A nanobody against a DUF1542 domain-containing protein, followed swap by swap

The target is a DUF1542 domain-containing protein from Bacillales, and the sequence shown may be just one domain of it. The binder is a nanobody, and residues are counted straight along each chain as shown.

Target sequence: TQGKAAIDAIQVDATVKPKANQAIEVKAEDTKESIDQSDQLTAEEKTEALAMIKQITDQAKQGITDATTTAEVEKAKAQGLDAFDNIQIDLTEKQKAIEELETALD
Starting binder sequence: EVQLVESGGGLVQAGGSLRLSCAASGSGFSTSDVGWYRQAPGKQRVVVASILSGGIILYSNSVKGRFTISRDNAKNTVYLQMNSLKPEDTAVYYCWLRRRGGRDYWGQGTQVTVSS

Computed backbone of the complex, before any changes:
Amino acid sequence: TQGKAAIDAIQVDATVKPKANQAIEVKAEDTKESIDQSDQLTAEEKTEALAMIKQITDQAKQGITDATTTAEVEKAKAQGLDAFDNIQIDLTEKQKAIEELETALD
Amino acid sequence: EVQLVESGGGLVQAGGSLRLSCAASGSGFSTSDVGWYRQAPGKQRVVVASILSGGIILYSNSVKGRFTISRDNAKNTVYLQMNSLKPEDTAVYYCWLRRRGGRDYWGQGTQVTVSS
Repeated sequence: TQGKAAIDAIQVDATVKPKANQAIEVKAEDTKESIDQSDQLTAEEKTEALAMIKQITDQAKQGITDATTTAEVEKAKAQGLDAFDNIQIDLTEKQKAIEELETALD
Repeated sequence: EVQLVESGGGLVQAGGSLRLSCAASGSGFSTSDVGWYRQAPGKQRVVVASILSGGIILYSNSVKGRFTISRDNAKNTVYLQMNSLKPEDTAVYYCWLRRRGGRDYWGQGTQVTVSS
């Protein structure tokens, strides 16, 4: 019974992982929309941001897949959601592109 | 409508620090893009830092590592912590907010002057 109780304690309800994945996907789409609507970013900077969003999404989903307890699923979900809020984009590429265009036109 | 009120500007020696605050009135702060622009004499108004509604933070290259933007949704306030200030940072700093749907709001501006 002790081994069965330990197995039961690490089993994950069939709905927990799909709900966590959905939360990650919803956050990813909100973040993508924020990027798409911005006029502060160049097309190259938007592409960089979208790649970062994809990487965070993939890592969060892998962590959810690998989890063996509900607590581990919630931790992986929370870490993924937080990672989206920590994306930082350096606008250097926008400034560099402007300078290159100005040089070419001269 | 939204009104933005900046504070925290002033005169500071190079290497010093200032913290700008911008209090927003009205609704929709937490779902808006917010940030700071600056305009030096004879220059165009340019973005310094912003926090997009999805949480992404943008910094111009000229302030990366020296300035930190943050927001407090409970107080409807956005901040700009400015460290290691340089004379090149001298400008009028404007608080900026963009509502979902694209309407922009601007503060009156606060002068930051960095003496060498």

Everything said here about structure or binding is a structural model's prediction: likely, perhaps, but not verified by experiment.

The first round takes the starting binder as the parent. Binding is evaluated for p.Leu52Trp, which is predicted to hurt binding. Leu52 sits in CDR2 and packs against the target's Ser34. Tryptophan keeps that contact, adds packing on the target's Ile35, Ser38 and Leu41, and hydrogen-bonds to its Gln40. Meanwhile the binder's neighbouring Gly54 loses its backbone hydrogen bond to Ser34. The bulk of tryptophan may cost more in fit than its extra contacts return. The parent stays.

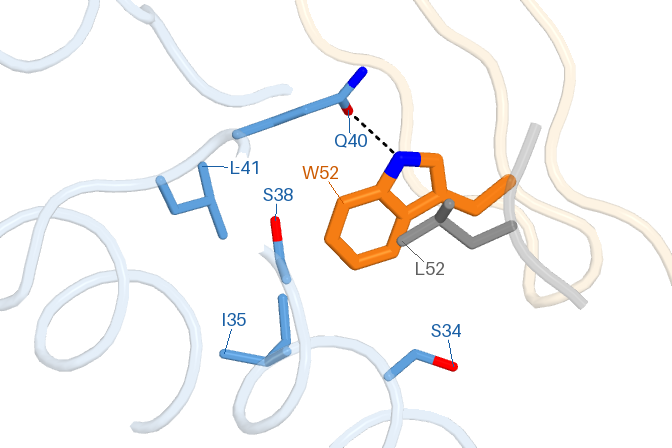
Close-up of p.Leu52Trp with the old side chain in gray, the new one in orange and the target's Ser34, Ile35, Ser38, Gln40 and Leu41 in blue. Only one of the repeated predictions is pictured each time, with dashes for its possible hydrogen bonds; some don't hold up in repeat predictions, and the text doesn't count them.

Per the model, p.Ser50Met/p.Leu58Phe/p.Tyr59Phe probably lowers affinity for the target by a wide margin. All three positions are in CDR2. In the parent, Ser50 hydrogen-bonds to the target's Gln40, Leu58 packs among its Gln40, Leu41, Ile89 and Leu91, and Tyr59 pairs backbone to backbone with Ile89 and Leu91. With the swaps in place, the model cannot settle on a reliable arrangement for any of them. Methionine has no hydroxyl to replace serine's, which may be part of the loss, but the three swaps cannot be told apart. The parent is unchanged.

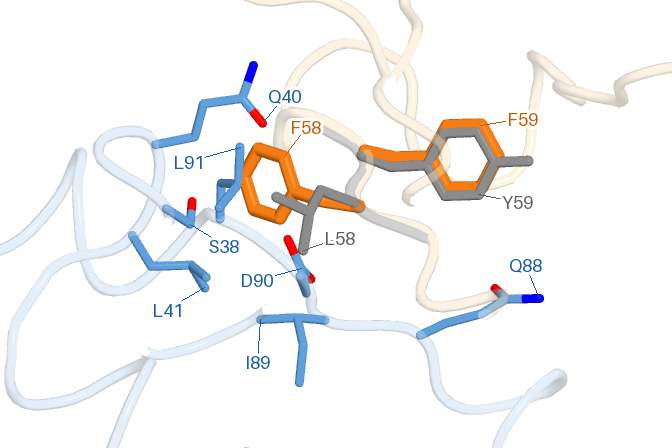
Close-up of p.Leu58Phe/p.Tyr59Phe laid onto the earlier design's pose, with the target's Ser38, Gln40, Leu41, Gln88, Ile89, Asp90 and Leu91.

Under p.Ser53Glu/p.Gly55Ser, binding to the target is predicted to be worse. These CDR2 residues make only glancing contact in the parent: Ser53 with the target's Ser34, and Gly55 with its Asp85 and Ile87. After the swaps, neither residue has a dependable modelled position. Both new side chains are larger than the ones they replace, so crowding is a possible reason, though the pair does not show which swap matters more. The parent carries on.

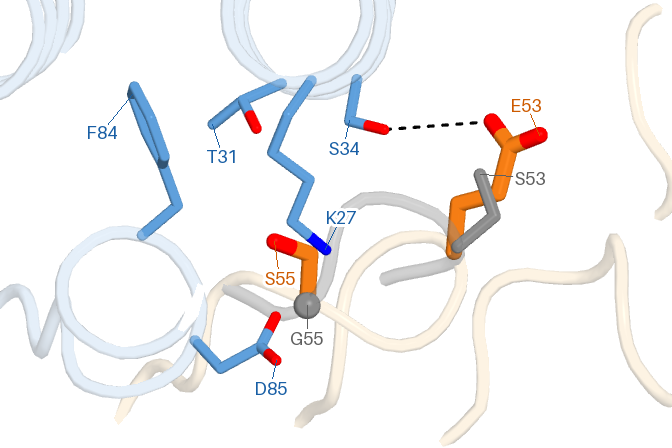
Close-up of p.Ser53Glu/p.Gly55Ser, with the target's Lys27, Thr31, Ser34, Phe84 and Asp85.

Under the p.Gly54His variant, interaction with the target is predicted to be disfavoured. Gly54, in CDR2, has no side chain to offer; its contribution is a hydrogen bond from its own backbone to the target's Ser34. Once histidine is there, the model gives no trustworthy placement for it. The imidazole ring may simply not find a comfortable place on this stretch of helix, but the contacts alone do not settle the matter. The parent remains as it was.

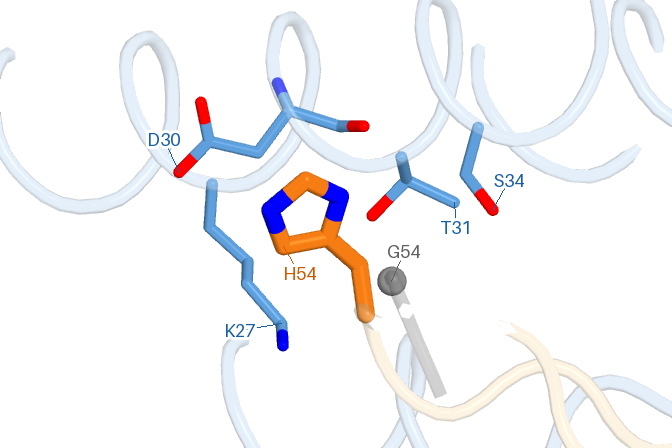
Close-up of p.Gly54His laid onto the earlier design's pose, with the target's Lys27, Asp30, Thr31 and Ser34.

Now, when it comes to p.Gly55Ile/p.Ile57Ser, predicted binding to the target gets much worse. Both residues belong to CDR2. Gly55 only grazes the target's Asp85 and Ile87, while Ile57 pairs through its backbone with Ile87 and Ile89. Neither replacement is placed with any certainty. Serine is much shorter than isoleucine and may leave this edge thinly covered, while isoleucine at 55 adds bulk where there was none. The round cannot divide the blame, and the parent is kept.

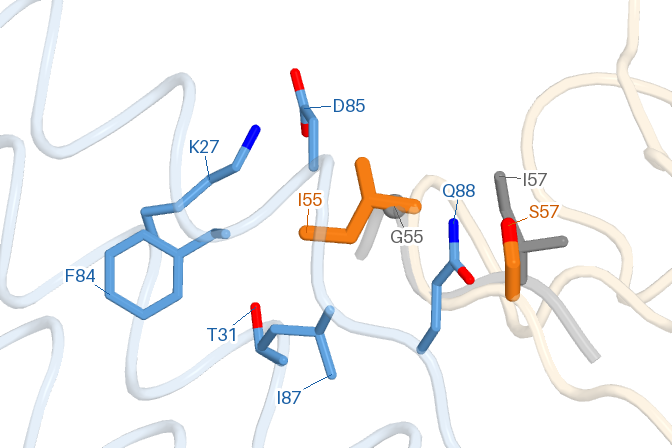
Close-up of p.Gly55Ile/p.Ile57Ser, with the target's Lys27, Thr31, Phe84, Asp85, Ile87 and Gln88.

Bottom line on p.Gly54Leu/p.Leu58Lys/p.Tyr59Thr: much poorer binding, as predicted. In the parent, these CDR2 residues supply a backbone hydrogen bond to the target's Ser34 (Gly54), packing on its Gln40, Leu41, Ile89 and Leu91 (Leu58), and backbone pairing with Ile89 and Leu91 (Tyr59). None of these contacts can be read with confidence afterwards. Lysine at 58 would bring a positive charge into a largely greasy patch, a likely contributor, although the other two swaps may share in the loss. The parent is retained.

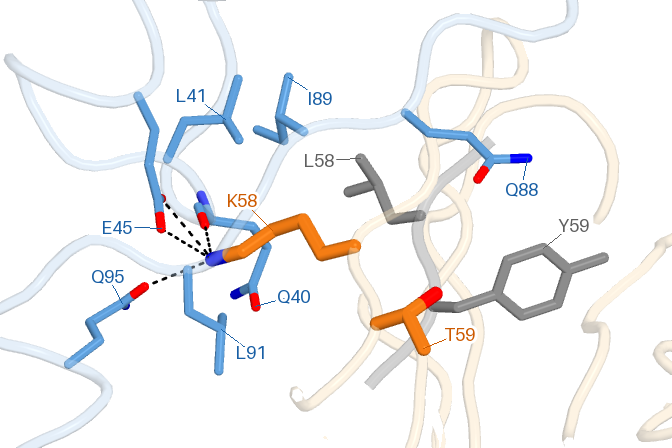
Close-up of p.Leu58Lys/p.Tyr59Thr, with the target's Gln40, Leu41, Glu45, Gln88, Ile89, Leu91 and Gln95.

Binding is evaluated for p.Ile56Phe/p.Leu58Arg, which is predicted to hurt binding badly. Ile56, also in CDR2, packs on the target's Thr31, Ile35 and Ile87; Leu58 fills its patch around Leu41, Ile89 and Leu91. The model loses a firm position for both. Arginine, like lysine before it, sets a charge among greasy target residues, which plausibly hurts. Phenylalanine is also bulkier than isoleucine, so its share stays open. The parent does not change.

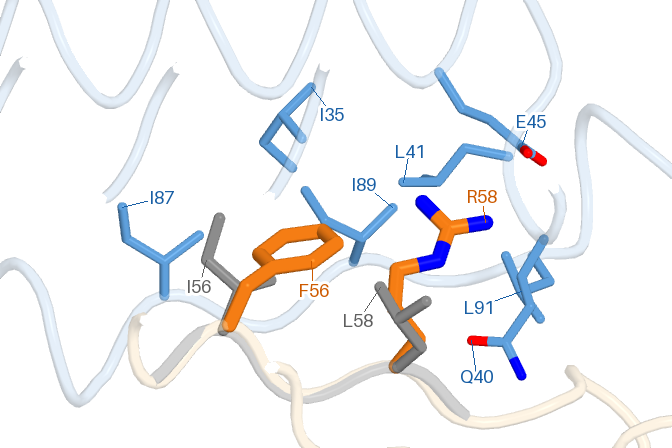
Close-up of p.Ile56Phe/p.Leu58Arg laid onto the earlier design's pose, with the target's Ile35, Gln40, Leu41, Glu45, Ile87, Ile89 and Leu91.

Per the model, p.Ile56Tyr/p.Ile57Leu probably lowers affinity for the target a great deal. Ile56 covers the target's Thr31, Ile35 and Ile87, and its neighbour Ile57 holds Ile87 and Ile89 through the backbone. The new tyrosine and leucine have no well-defined contacts in the model. Tyrosine is larger and more polar than isoleucine, so it may suit this greasy spot poorly; whether the leucine also harms cannot be said. The same parent goes forward.

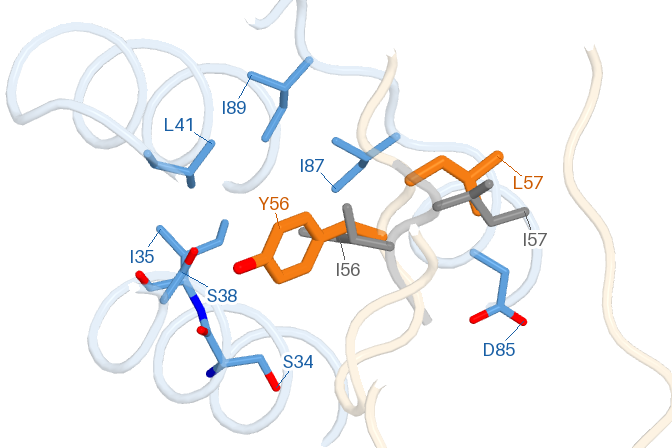
Close-up of p.Ile56Tyr/p.Ile57Leu, with the target's Ser34, Ile35, Ser38, Leu41, Asp85, Ile87 and Ile89.

Under p.Ile56Leu, binding to the target is predicted to be worse. This swap stands alone and is a gentle one: leucine is as greasy as isoleucine and about the same size. It still packs on the target's Ile35 and Ile87, trading Thr31 for Ile89, and the binder's Arg100 in CDR3 gains a salt bridge with the target's Glu33. The contact list looks no poorer, so the cause may lie in side-chain shape, since leucine branches farther from the backbone. The parent holds.

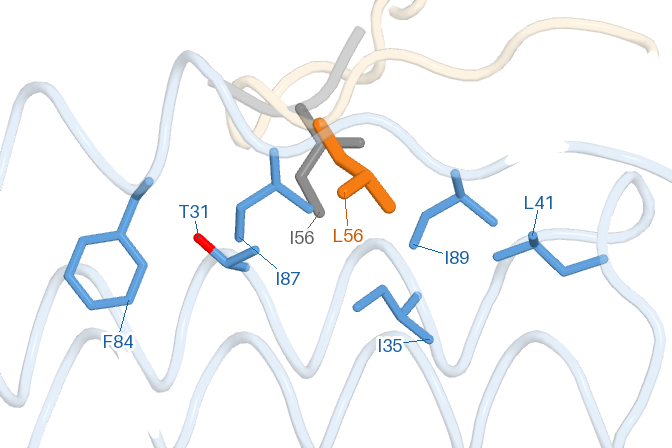
Close-up of p.Ile56Leu, with the target's Thr31, Ile35, Leu41, Phe84, Ile87 and Ile89.

Under the p.Arg98Tyr variant, interaction with the target is predicted to be disfavoured. Arg98 lies in CDR3, where its positive charge forms a salt bridge with the target's Asp39. Tyrosine has no such charge and finds no lasting partner on the target. The binder's Arg100 does start packing on the target's Gln37, but that does not rescue the design. Losing the charge pair is the likeliest reason. The parent stands.

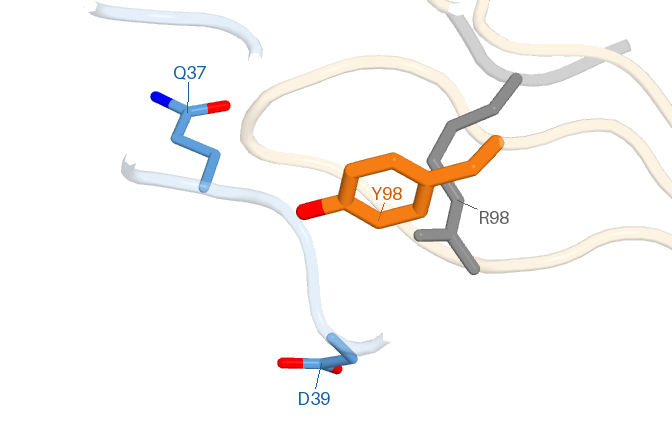
Close-up of p.Arg98Tyr, with the target's Gln37 and Asp39.

Now, when it comes to p.Trp96Asn, predicted binding to the target gets worse. Trp96, in CDR3, lays its broad ring system on the target's Gln40. Asparagine, small and polar, makes no stable contact, and the binder's Tyr37 loses its own hydrogen bond to Gln40. New contacts do appear: the binder's Gln44 packs on the target's Glu100, its Val46 on Lys96, and its Arg100 hydrogen-bonds to Gln37. They seem not to make up for the lost aromatic surface. The parent is kept.

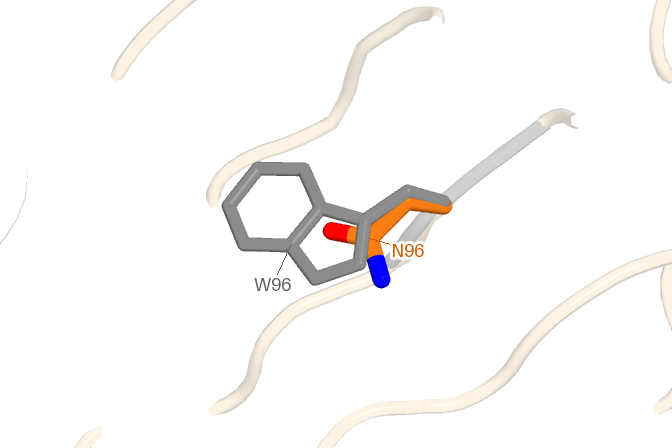
Close-up of p.Trp96Asn with the old binder laid onto the new pose; no target residue lies close enough to be drawn.

Bottom line on p.Leu58Tyr/p.Tyr59His/p.Trp96Phe: much poorer binding, by prediction. Leu58 and Tyr59 are the CDR2 neighbours that pack on and pair with the target's Ile89 and Leu91; Trp96 is the CDR3 residue resting on Gln40. All three lose a clear place in the model. Tyrosine at 58 is larger and more polar than leucine, which may not suit the greasy patch. The other two swaps are untangled neither from it nor from each other. The parent is unaltered.

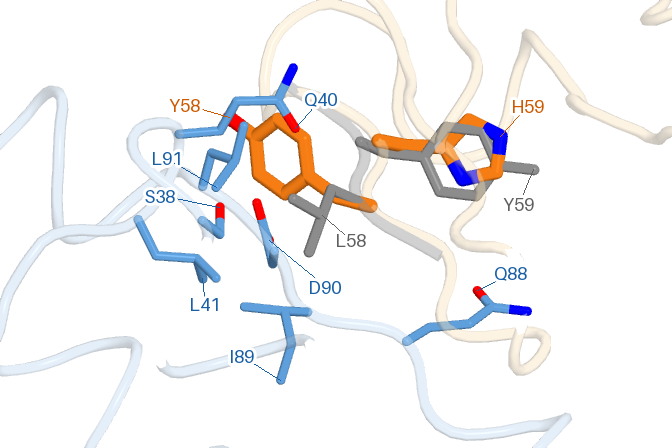
Close-up of p.Leu58Tyr/p.Tyr59His laid onto the earlier design's pose, with the target's Ser38, Gln40, Leu41, Gln88, Ile89, Asp90 and Leu91.

Binding is evaluated for p.Leu52Gln/p.Ser53Ala/p.Ile56Val, which is predicted to hurt binding. In this CDR2 trio, Gln52 still packs on the target's Ser34 and gains a hydrogen bond to its Gln40, Ala53 grazes Ser34 as serine did, and Val56 keeps Ile35 and Ile87 but lets go of Thr31. Elsewhere, the binder's Asp33 hydrogen-bonds to Ser34 and its Arg100 forms a salt bridge with the target's Glu33, while Gly54 loses its backbone bond to Ser34. Glutamine gives up greasy surface at 52, a possible cost, but no swap is isolated. The parent remains.

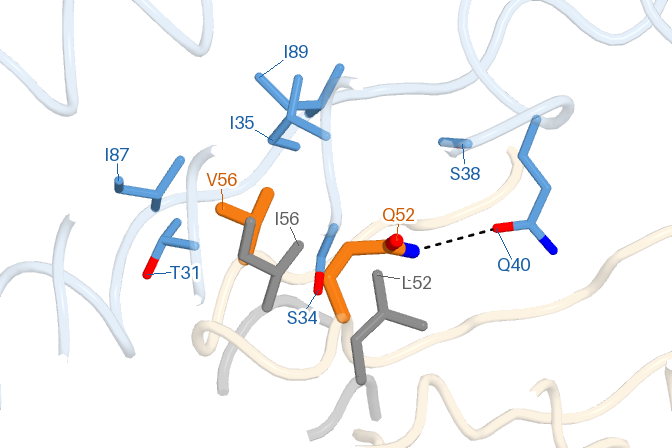
Close-up of p.Leu52Gln/p.Ile56Val, with the target's Thr31, Ser34, Ile35, Ser38, Gln40, Ile87 and Ile89.

Per the model, p.Ile56Val/p.Tyr59Ile probably boosts affinity for the target. Val56 again packs on the target's Ile35 and Ile87 without reaching Thr31. Ile59 keeps the backbone pairing with Ile89 and Leu91 that Tyr59 had, and its side chain now packs on Gln88. Two compact, greasy side chains seem to suit this part of CDR2, though the round does not say which one matters more. Both swaps are carried forward in a new parent.

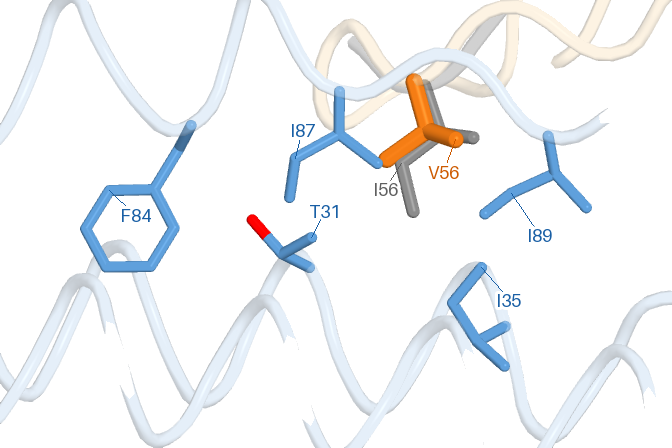
Close-up of p.Ile56Val, with the target's Thr31, Ile35, Phe84, Ile87 and Ile89.

Under p.Gly54Gln/p.Ile57Arg/p.Trp96Phe, binding to the target is predicted to be better. In this parent, Gly54's backbone hydrogen bond goes to the target's Lys27. Gln54 keeps it, adds a side-chain hydrogen bond to Lys27, and packs on Asp30, Thr31 and Ser34. Arg57 keeps the backbone pairing with Ile87 and Ile89 but drops Ile57's packing on Gln88. Phe96 touches Gln40 only lightly, and Leu52 no longer packs on Ser34, while Ile59 gains packing on Asp90. Glutamine's long polar side chain may well help, but the credit cannot be assigned. All three swaps join the parent.

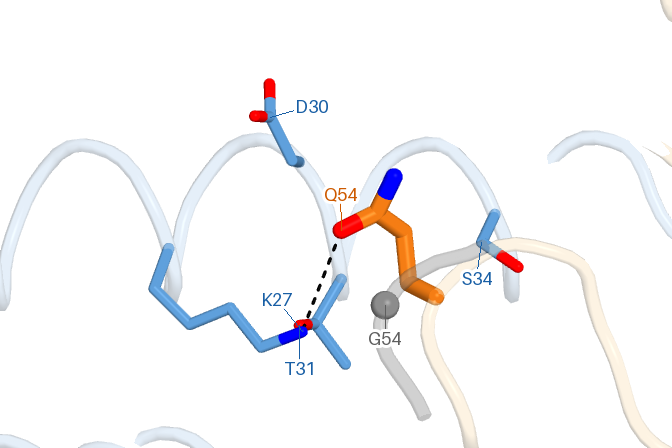
Close-up of p.Gly54Gln, with the target's Lys27, Asp30, Thr31 and Ser34.

Under the p.Asp33Asn variant, interaction with the target is predicted to be favoured. The binder's Asp33, in CDR1, has no steady contact in the parent; Asn33 uses its side chain to hydrogen-bond to the backbone of the target's Ser34. Leu52 packs on Ser34 again, and Arg98 gains a hydrogen bond to the backbone of Gln37. In exchange, Gln54 stops packing on Ser34 and Val56 on Ile35. Asparagine is about the size of aspartate but uncharged, which may suit this spot better. This swap came alone, so the predicted gain is its own, and it enters the parent.

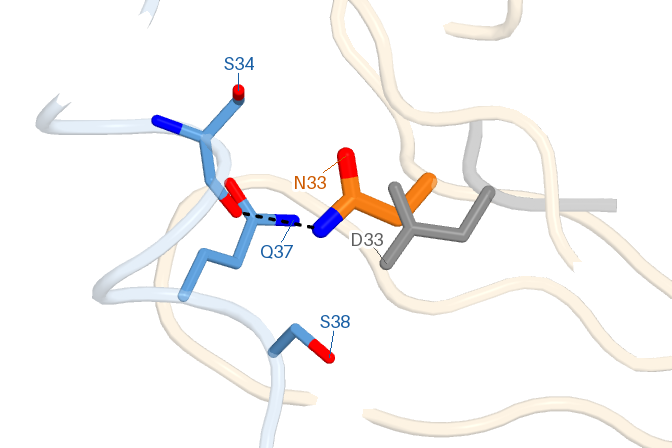
Close-up of p.Asp33Asn, with the target's Ser34, Gln37 and Ser38.

Now, when it comes to p.Arg98Trp, predicted binding to the target gets much worse. In the current parent, Arg98 does several jobs from CDR3: a salt bridge with the target's Asp39, packing against that same residue, and a hydrogen bond to the backbone of Gln37. Tryptophan's position cannot be modelled reliably. It carries no positive charge to answer Asp39, which is the likely reason, as it was for tyrosine here. The parent is untouched.

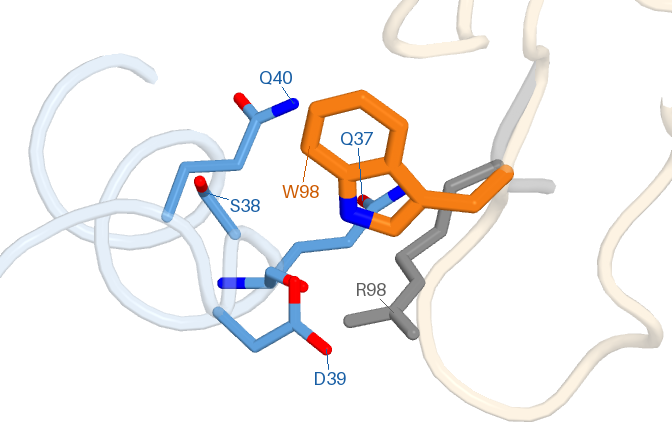
Close-up of p.Arg98Trp laid onto the earlier design's pose, with the target's Gln37, Ser38, Asp39 and Gln40.

Bottom line on p.Ser32Thr/p.Ser50Tyr/p.Leu58Pro: much poorer binding is predicted. Ser32, in CDR1, has no steady contact with the target. Ser50 hydrogen-bonds to the target's Gln40, and Leu58 packs on Gln40, Leu41, Ile89 and Leu91. The model is unsure of all three replacements. Proline is rigid and could disturb the backbone pairing on either side of position 58, but this remains a guess while the swaps come together. The parent persists.

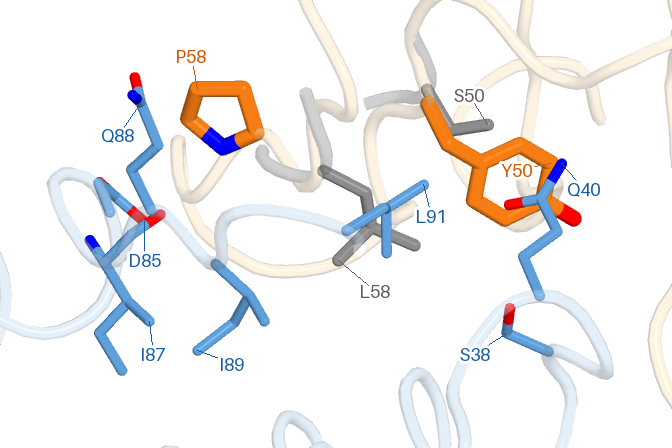
Close-up of p.Ser50Tyr/p.Leu58Pro laid onto the earlier design's pose, with the target's Ser38, Gln40, Asp85, Ile87, Gln88, Ile89 and Leu91.

Binding is evaluated for p.Ser32Trp/p.Leu52Phe/p.Arg57Trp, which is predicted to hurt binding badly. Trp32 finds no steady partner, Phe52 keeps Leu52's packing on the target's Ser34 and Ile35 and adds Ser38, and Trp57 retains every contact listed for Arg57. The binder's Arg38 even gains a salt bridge with the target's Glu93, and Val56 packs on Ile35 and Ile89. But hydrogen bonds vanish: Asn33 to the backbone of Ser34, Gln54 to Lys27, and Arg98 to the backbone of Gln37. Three bulky aromatics may upset these finer polar contacts, though that hardly accounts for so large a drop. The parent is not replaced.

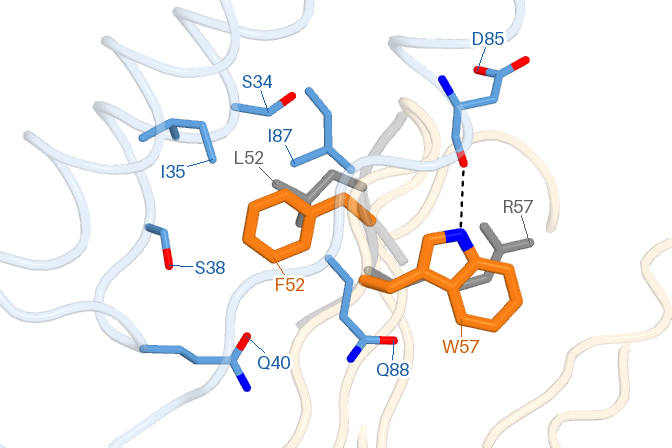
Close-up of p.Leu52Phe/p.Arg57Trp, with the target's Ser34, Ile35, Ser38, Gln40, Asp85, Ile87 and Gln88.

The best design overall is therefore the parent that took in p.Asp33Asn. Relative to the start it carries p.Asp33Asn/p.Gly54Gln/p.Ile56Val/p.Ile57Arg/p.Tyr59Ile/p.Trp96Phe, and it is predicted to bind far better than the starting binder.

Best binder sequence: EVQLVESGGGLVQAGGSLRLSCAASGSGFSTSNVGWYRQAPGKQRVVVASILSQGVRLISNSVKGRFTISRDNAKNTVYLQMNSLKPEDTAVYYCFLRRRGGRDYWGQGTQVTVSS

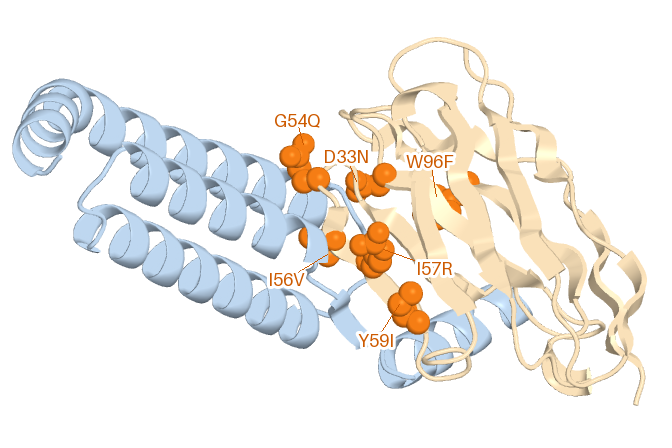
The whole complex of the best design, with the target in pale blue, the binder in pale orange and the side chains that differ from the start as orange spheres.

What does this target want from a binder? The predictions favor a CDR2 that lies along the target's strand residues and reaches its helix, with CDR1 and CDR3 adding polar and charged contacts. Position 58 wants leucine: phenylalanine, lysine, arginine, tyrosine and proline all sit in designs predicted to be far worse, though never alone. Position 56 favors compact, branched valine or isoleucine. Leucine there is predicted to be worse by itself, and the larger aromatics appear only in losing pairs. Position 59 accepts isoleucine, whose backbone still pairs with the target's Ile89 and Leu91.

At position 52, leucine is the safest choice; tryptophan loses on its own, and glutamine and phenylalanine lose in company. Position 54 accepts glutamine, which can reach the target's Lys27, but not histidine. Position 57 tolerates arginine as long as its backbone pairing holds. Serine at 50, which hydrogen-bonds to the target's Gln40, is best left alone, and so are Ser53 and Gly55, since their replacements appear only in losing combinations.

In CDR1, asparagine at 33 has the clearest support, because it was tried alone. In CDR3, position 98 needs arginine's positive charge to meet the target's Asp39, and both aromatic replacements fail there in the model. Position 96 seems to prefer an aromatic ring: phenylalanine is carried in the best design, while asparagine is predicted to be worse. Above all, avoid charge in the greasy patch around position 58, and do not count contacts alone, because several swaps gain contacts and still lose predicted affinity.